Q: How can one small protein cover a greasy helix and also a neighbouring surface where aromatic rings and prolines lie among aspartates? That is the problem posed by this target, a DUF5640 domain-containing protein from Muribaculaceae.

The target sequence is: MTKTKTFLLSLVMAFLAVGLSSCDDVEYDPADAPFLGSWIQDSGATGFTFFSNGSGYYTNYYDGDVVEFTWDYDDWYLNIYFIEDEWNYQWDFTPDMELELYDTFTSQTIYFYPI

The starting minibinder, 85 residues long, is: SPTPEQAALLKESKRKLRKARRAQIAISNYKMAIRIAEYLLGQGPDEEVERILRYAQRLLKEAEEQFEKDYAEYKKAFAAYEAAQ

The predicted pose of the binder on its target:
Amino acid sequence: MTKTKTFLLSLVMAFLAVGLSSCDDVEYDPADAPFLGSWIQDSGATGFTFFSNGSGYYTNYYDGDVVEFTWDYDDWYLNIYFIEDEWNYQWDFTPDMELELYDTFTSQTIYFYPI
Amino acid sequence: SPTPEQAALLKESKRKLRKARRAQIAISNYKMAIRIAEYLLGQGPDEEVERILRYAQRLLKEAEEQFEKDYAEYKKAFAAYEAAQ
């Protein structure tokens, strides 16, 4: 078995290990966030990627800039922490599973589509 | 600030959402596993990979069925929350 085949089979097993299991008692575990994955703003201007380890990155598609962040959340708020800044949103989803972020400083709502 | 009823409806809506998203994430992961297994079978026949592929396809079907149920429950909970605004 080649190294490549062995590696690819290990990825298959990792993907299959994801289940519909109950959460343990960790409150608001990043791995349980409904907004995991990659999202693009409806305007196409910006994007978010949220990783299950509580890290992520923000992309500005206008200039190609990518900025890493950490985050936490509860039932109401999503907080995004940059090295020298913090963004705070109220998060929700539309019935069509689009991510809705209300910016508490600008009072503007931004919609994101999954990619 | 939301009323106690609005807050309860939002919490229930987001609880249903978490279930639907977990199923949707499982679907995405199982589709990736299937894509990789199909790639490996394109490199040559392998009975073990074929068995893994069939298992992944069964998991995907189960996750898709679970998602449809959870998504329907989420839509109802979201509508109740929205109506209370």
């Amino acid at each position: 078995m080649t190294k490549t085949k062995t590696f690819l089979l290990s990825l298959v097993m990792a993907f299959l290990a994801v289940g519909l299991s109950s959460c343990d008692d960790v409150e608001y575990d990043p791995a349980d966030a409904p907004f995991l994955g990659s999202w693009i703003q409806d305007s196409g201007a910006t994007g978010f990627t949220f990783f299950s380890n509580g890290s992520g990155y923000y992309t500005n598609y206008y200039d190609g800039d990518v900025v890493e962040f950490t985050w936490d959340y509860d039932d109401w708020y999503l907080n995004i922490y940059f090295i020298e800044d913090e963004w705070n949103y109220q998060w929700d989803f539309t019935p069509d599973m689009e991510l809705e972020l209300y910016d508490t400083f600008t009072s503007q709502t931004i919609y994101f589509y999954p990619i | 600030s939301p009323t106690p009823e609005q807050a309860a409806l939002l919490k229930e809506s987001k609880r249903k959402l978490r279930k639907a998203r977990r199923a949707q994430i499982a679907i995405s992961n199982y589709k990736m596993a299937i894509r990789i297994a199909e790639y490996l079978l394109g490199q040559g026949p392998d009975e073990e990979v074929e068995r893994i592929l069939r298992y992944a396809q069964r998991l995907l079907k189960e996750a898709e069925e679970q998602f449809e149920k959870d998504y329907a429950e989420y839509k109802k909970a979201f509508a109740a929350y929205e109506a209370a605004q």

A: Binder helix 1 runs across both regions, with helix 2 adding contacts alongside. All structures and binding effects here are computed, not measured. Each variant is compared with the reference, the best design so far.

Q: What happens with R to P at position 21 and R to I at position 22?

A: In helix 1, binder R21 hydrogen-bonds to the backbone of target P34 and L36, while R22 forms a salt bridge with target D32. The pair is predicted to be deleterious and is dropped. The variant cannot be placed reliably. Neither new side chain can make those bonds, and proline may distort the helix.

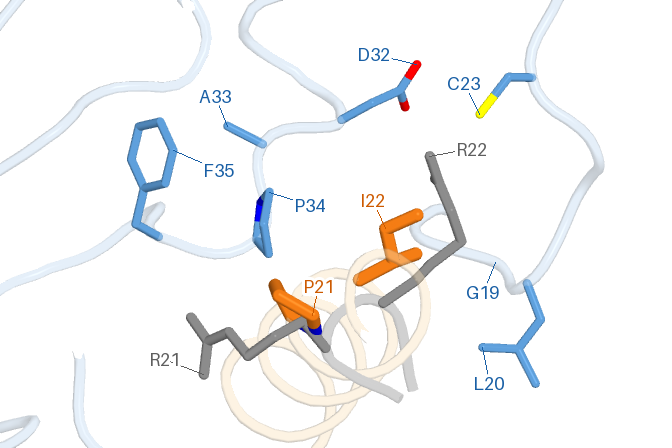
R to P at 21 and R to I at 22 are overlaid on the earlier pose, with old side chains gray, new ones orange and target residues, including D32 and P34, blue. Here and below, any dashes link polar atoms that lie close in one sampled model; the text goes by what most predictions agree on, which may be fewer bonds.

Q: And R to Y at position 18 with Y to M at position 30?

A: Binder R18 pairs with target D75. Further along helix 1, Y30 touches target L16 and V18 and hydrogen-bonds to the latter's backbone. This variant comes out behind in the prediction and is discarded. No dependable binding arrangement emerges, and either swap could be responsible.

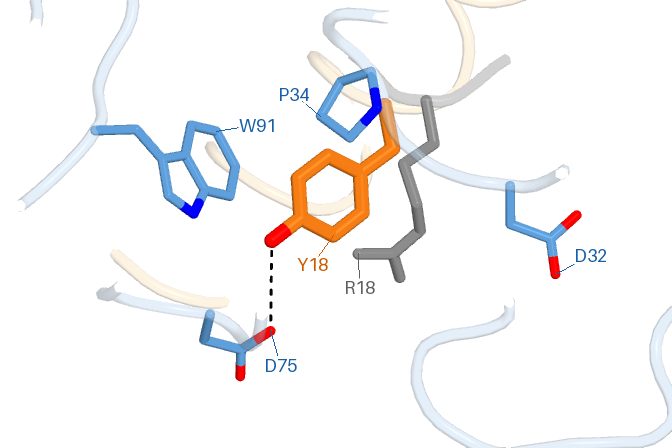
R to Y at 18 is shown with target D32, P34, D75 and W91.

Q: What about R to M at position 21 alone?

A: Besides its hydrogen bonds, binder R21 rests against target P34 and M97. The modelled interface deteriorates, so arginine stays. The variant's placement is uncertain, but methionine is long and cannot donate side-chain hydrogen bonds, which suggests that arginine's polar tip matters.

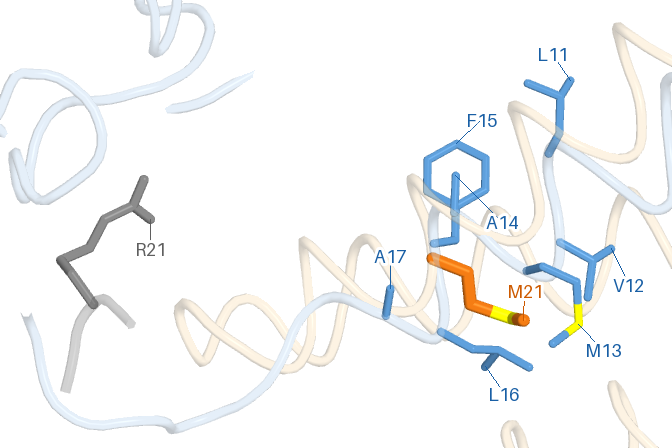
R to M at 21 is overlaid on the earlier pose, with target V12, F15 and L16 among the residues drawn.

Q: How about A to L at position 26 and D to E at position 46?

A: Binder A26, in helix 1, grazes target V18 and L20, and loop residue D46 pairs with target K5. The result is predicted to be neutral, leaving the reference unchanged. The leucine meets target V18 and the glutamate keeps the salt bridge, but binder R22 and A56 lose contacts, possibly offsetting any gain.

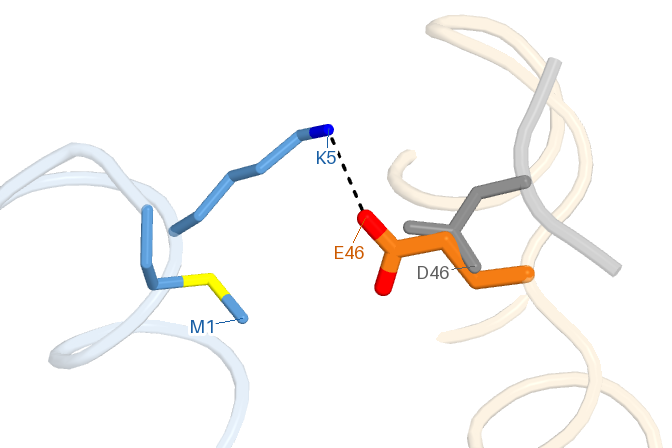
D to E at 46 appears with target M1 and K5.

Q: What follows from L to I at position 40 and Y to W at position 71?

A: Binder L40, in helix 1, touches target K5, L8 and L9. In helix 2, Y71 contacts target M97 and hydrogen-bonds to the backbone of P95. The prediction is about level, and neither swap is kept. Isoleucine retains its partners, but the binder shifts and tryptophan meets target T70. Contacts gained and lost may roughly balance.

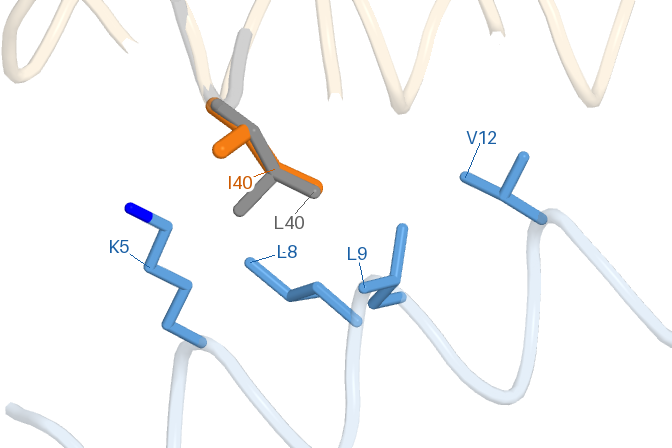
L to I at 40 is shown with target K5, L8, L9 and V12, the old binder overlaid on the new pose.

Q: And A to V at position 7 with Y to W at position 74?

A: Binder A7, early in helix 1, has no consistent partner, while Y74 in helix 2 touches target M97 and hydrogen-bonds to the backbone of F93. The modelled interface improves, and both swaps enter the reference. Valine reaches target W76, and tryptophan trades the hydrogen bond for contact with target F93, P95 and M97. Burying more nonpolar surface probably helps, though the credit cannot be divided.

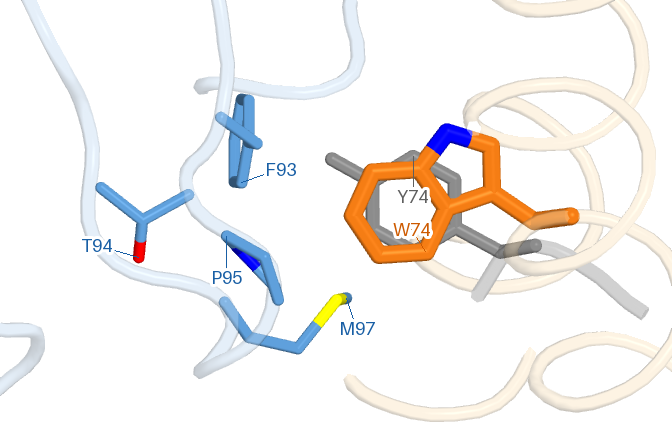
Y to W at 74 is drawn with target F93, T94, P95 and M97.

Q: What does K to R at position 11 do?

A: Binder K11, in helix 1, only brushes target Y28 and D75. The swap is predicted to be neutral and is not adopted. Arginine forms a salt bridge with D75, perhaps worth little more than the contacts with water it replaces.

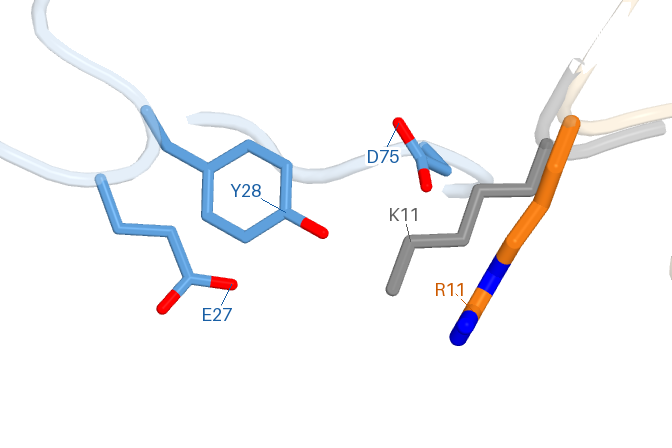
K to R at 11 appears with target E27, Y28 and D75.

Q: What about Y to A at position 30 and W to F at position 74?

A: Binder Y30 lies against target L16, and W74 against target F93, P95 and M97. This variant comes out far behind in the prediction and is dropped. It has no trustworthy placement. Both swaps shrink aromatic side chains, so lost nonpolar contact at either site is a plausible cause.

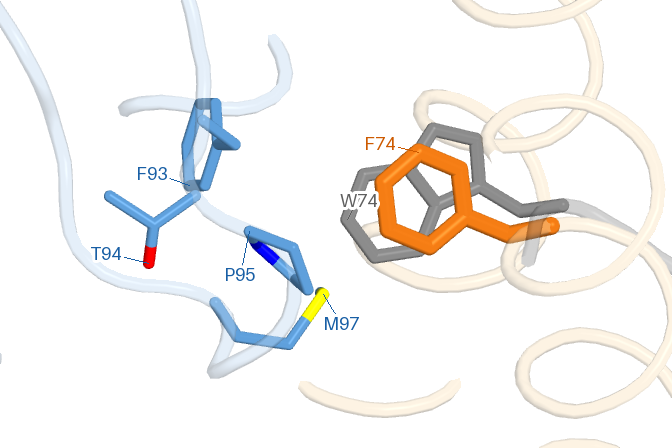
W to F at 74 is shown with target F93, T94, P95 and M97.

Q: And F to I at position 78?

A: Binder F78, in helix 2, leans on target P95. The prediction hardly moves, and phenylalanine stays. Isoleucine makes no lasting contact, suggesting that this position contributes little.

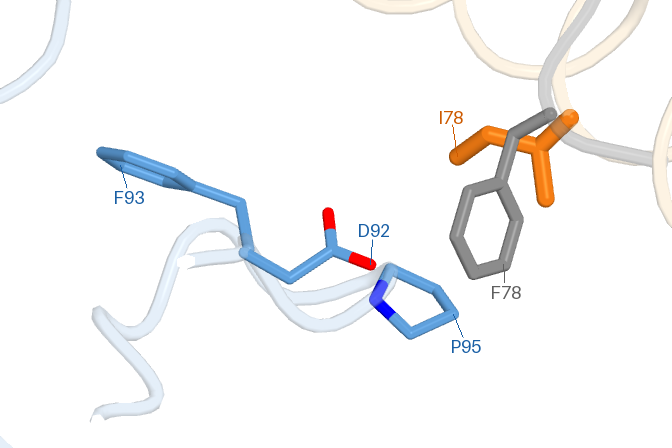
F to I at 78 is drawn with target D92, F93 and P95.

Q: How does K to L at position 75 fare?

A: Binder K75, also in helix 2, has no regular contact with the target. The swap is predicted to be beneficial and joins the reference. Leucine settles against target P95, whose nonpolar ring probably suits it better than it suits a charged lysine.

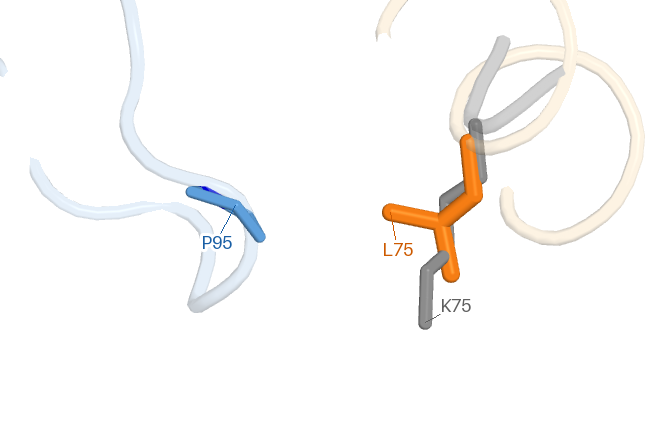
K to L at 75 appears with target P95.

Q: What about I to R at position 52?

A: Binder I52, in helix 2, skims target L9, V12 and L16. The variant comes out about even and is set aside. Arginine contacts target M13, while binder R22 gains target S22 and binder L40 loses target L9, apparently to little net effect.

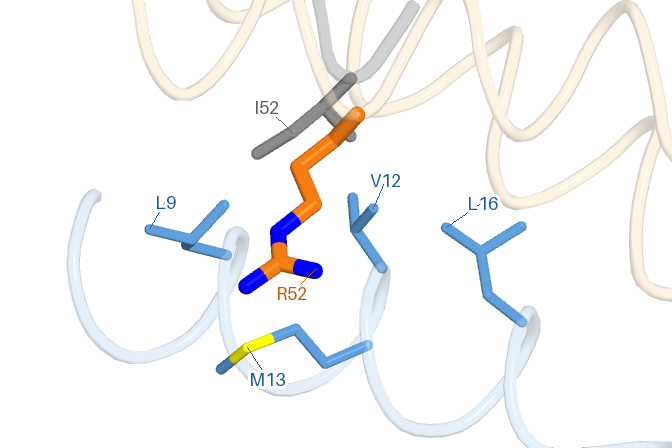
I to R at 52 is shown with target L9, V12, M13 and L16.

Q: And A to K at position 37 with Y to K at position 81?

A: Binder A37, in helix 1, scarcely reaches target V12, and Y81, late in helix 2, is similarly marginal at target D92. The pair comes out ahead in the prediction and is carried forward. Binder K37 lies along V12, and K81 forms a salt bridge with D92, although binder E82 now sits near that like charge. Either new lysine could supply the gain.

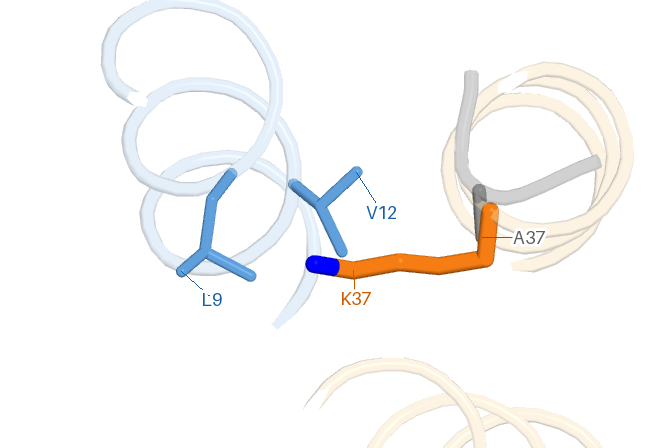
A to K at 37 is drawn with target L9 and V12.

Q: What happens with R to S at position 21?

A: Binder R21 now touches target P34, W39 and F93, still bonding to the backbone of P34 and L36. The modelled interface deteriorates sharply, so arginine remains. Serine keeps only the P34 interactions. It is presumably too short to reach L36 or the aromatic rings.

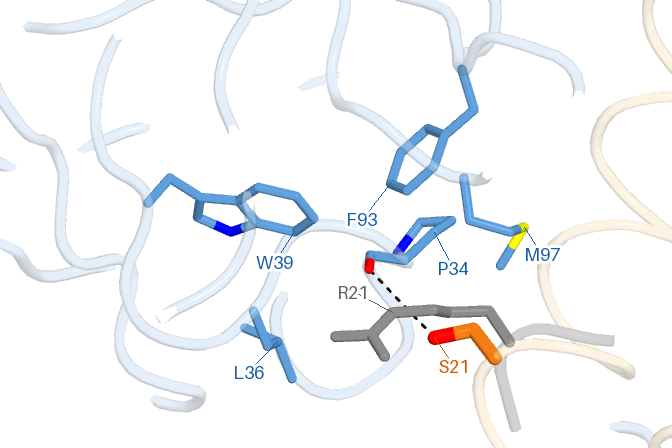
R to S at 21 appears with target P34, L36, W39, F93 and M97.

Q: How about K to R at position 37 and K to E at position 81?

A: These binder lysines contact target V12 and D92, respectively. The combination is predicted to be deleterious, and both lysines stay. Arginine keeps V12 and adds target L9, whereas glutamate puts a negative charge beside D92. Repulsion is the likelier explanation, though no variant isolates it.

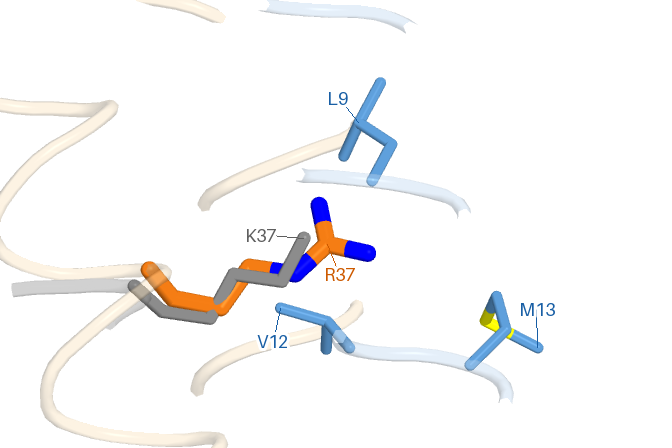
K to R at 37 is shown with target L9, V12 and M13.

Q: And L to M at position 17?

A: Binder L17, in helix 1, nestles among target P34, F93 and M97. The swap is predicted to be strongly deleterious and is rejected. Methionine exchanges M97 for target W91, and binder R18 and R22 lose contacts with target D32. Leucine's branched shape may fit better, but the contacts do not fully explain so large an effect.

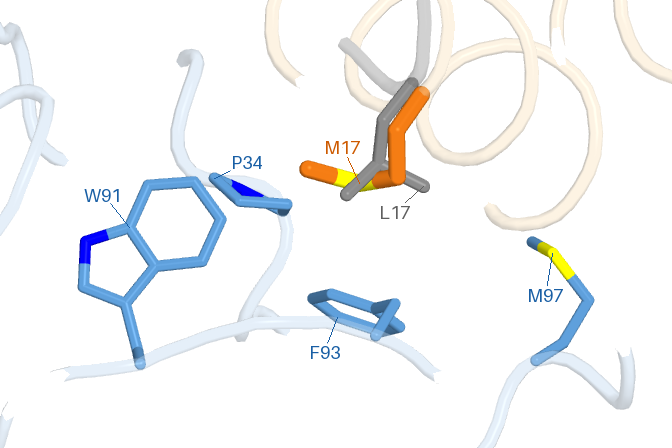
L to M at 17 is drawn with target P34, W91, F93 and M97.

Q: What does R to G at position 18 do?

A: In the current reference, binder R18 touches target D32 and hydrogen-bonds to its backbone. The prediction is essentially unchanged, and arginine is retained. Glycine only grazes target P34, so this side chain appears dispensable here.

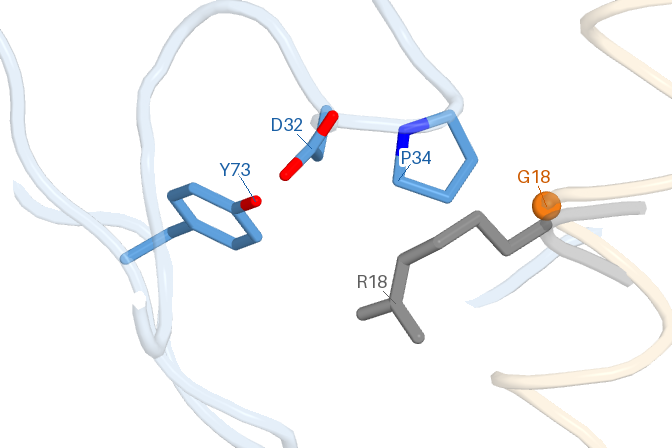
R to G at 18 appears with target D32, P34 and Y73.

Q: What about N to M at position 29 and F to Y at position 78?

A: Binder N29, in helix 1, meets target F15, and binder F78 meets target P95. The pair is predicted to be neutral and is not kept. Both replacements hold the same partners, which may explain the tie, although binder A33 loses touch with target L16.

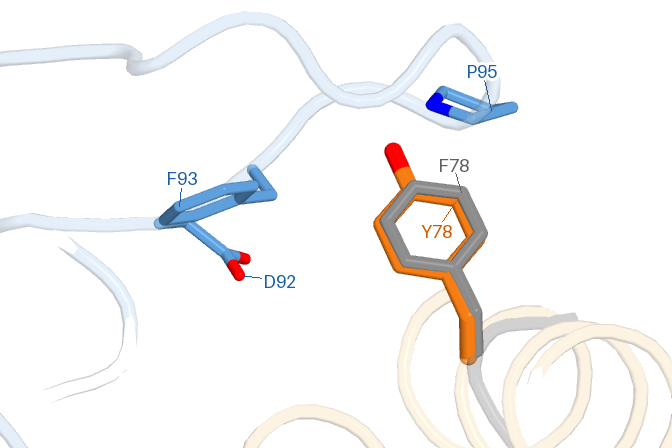
F to Y at 78 is shown with target D92, F93 and P95.

Q: Which design is best overall?

A: It combines A to V at position 7, A to K at 37, Y to W at 74, K to L at 75 and Y to K at 81. It comes out far ahead of the start in the prediction, with a confidently modelled interface.

Its sequence is: SPTPEQVALLKESKRKLRKARRAQIAISNYKMAIRIKEYLLGQGPDEEVERILRYAQRLLKEAEEQFEKDYAEWLKAFAAKEAAQ

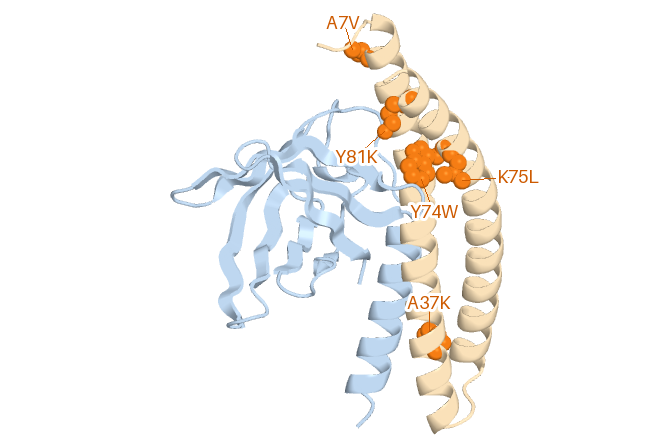
The whole final complex shows the target in pale blue and the binder in pale orange, with side chains that differ from the start as orange spheres.

Q: What does this target want from a binder?

A: The predictions most clearly favor leucine at binder position 17 and arginine at 21, beside target P34 and F93. Leucine offers a branched nonpolar shape, while arginine combines reach with hydrogen bonds to the target backbone.

Nearby, they favor leucine at 75 against target P95. Tryptophan at 74 on that same patch and valine at 7 against target W76 are favored as a pair, as are lysines at 37 and 81, facing target V12 and D92. Binder M32, A33, I36 and L40 cover the greasy target helix, though their individual importance is untested. Positions 11, 18, 52 and 78 look more tolerant, and an added salt bridge need not help.

The predictions argue against methionine at 17 or 21 and serine at 21. Less certainly, because those swaps come paired with others, they discourage proline at 21, replacing binder Y30, and putting a negative charge at 81 opposite target D92.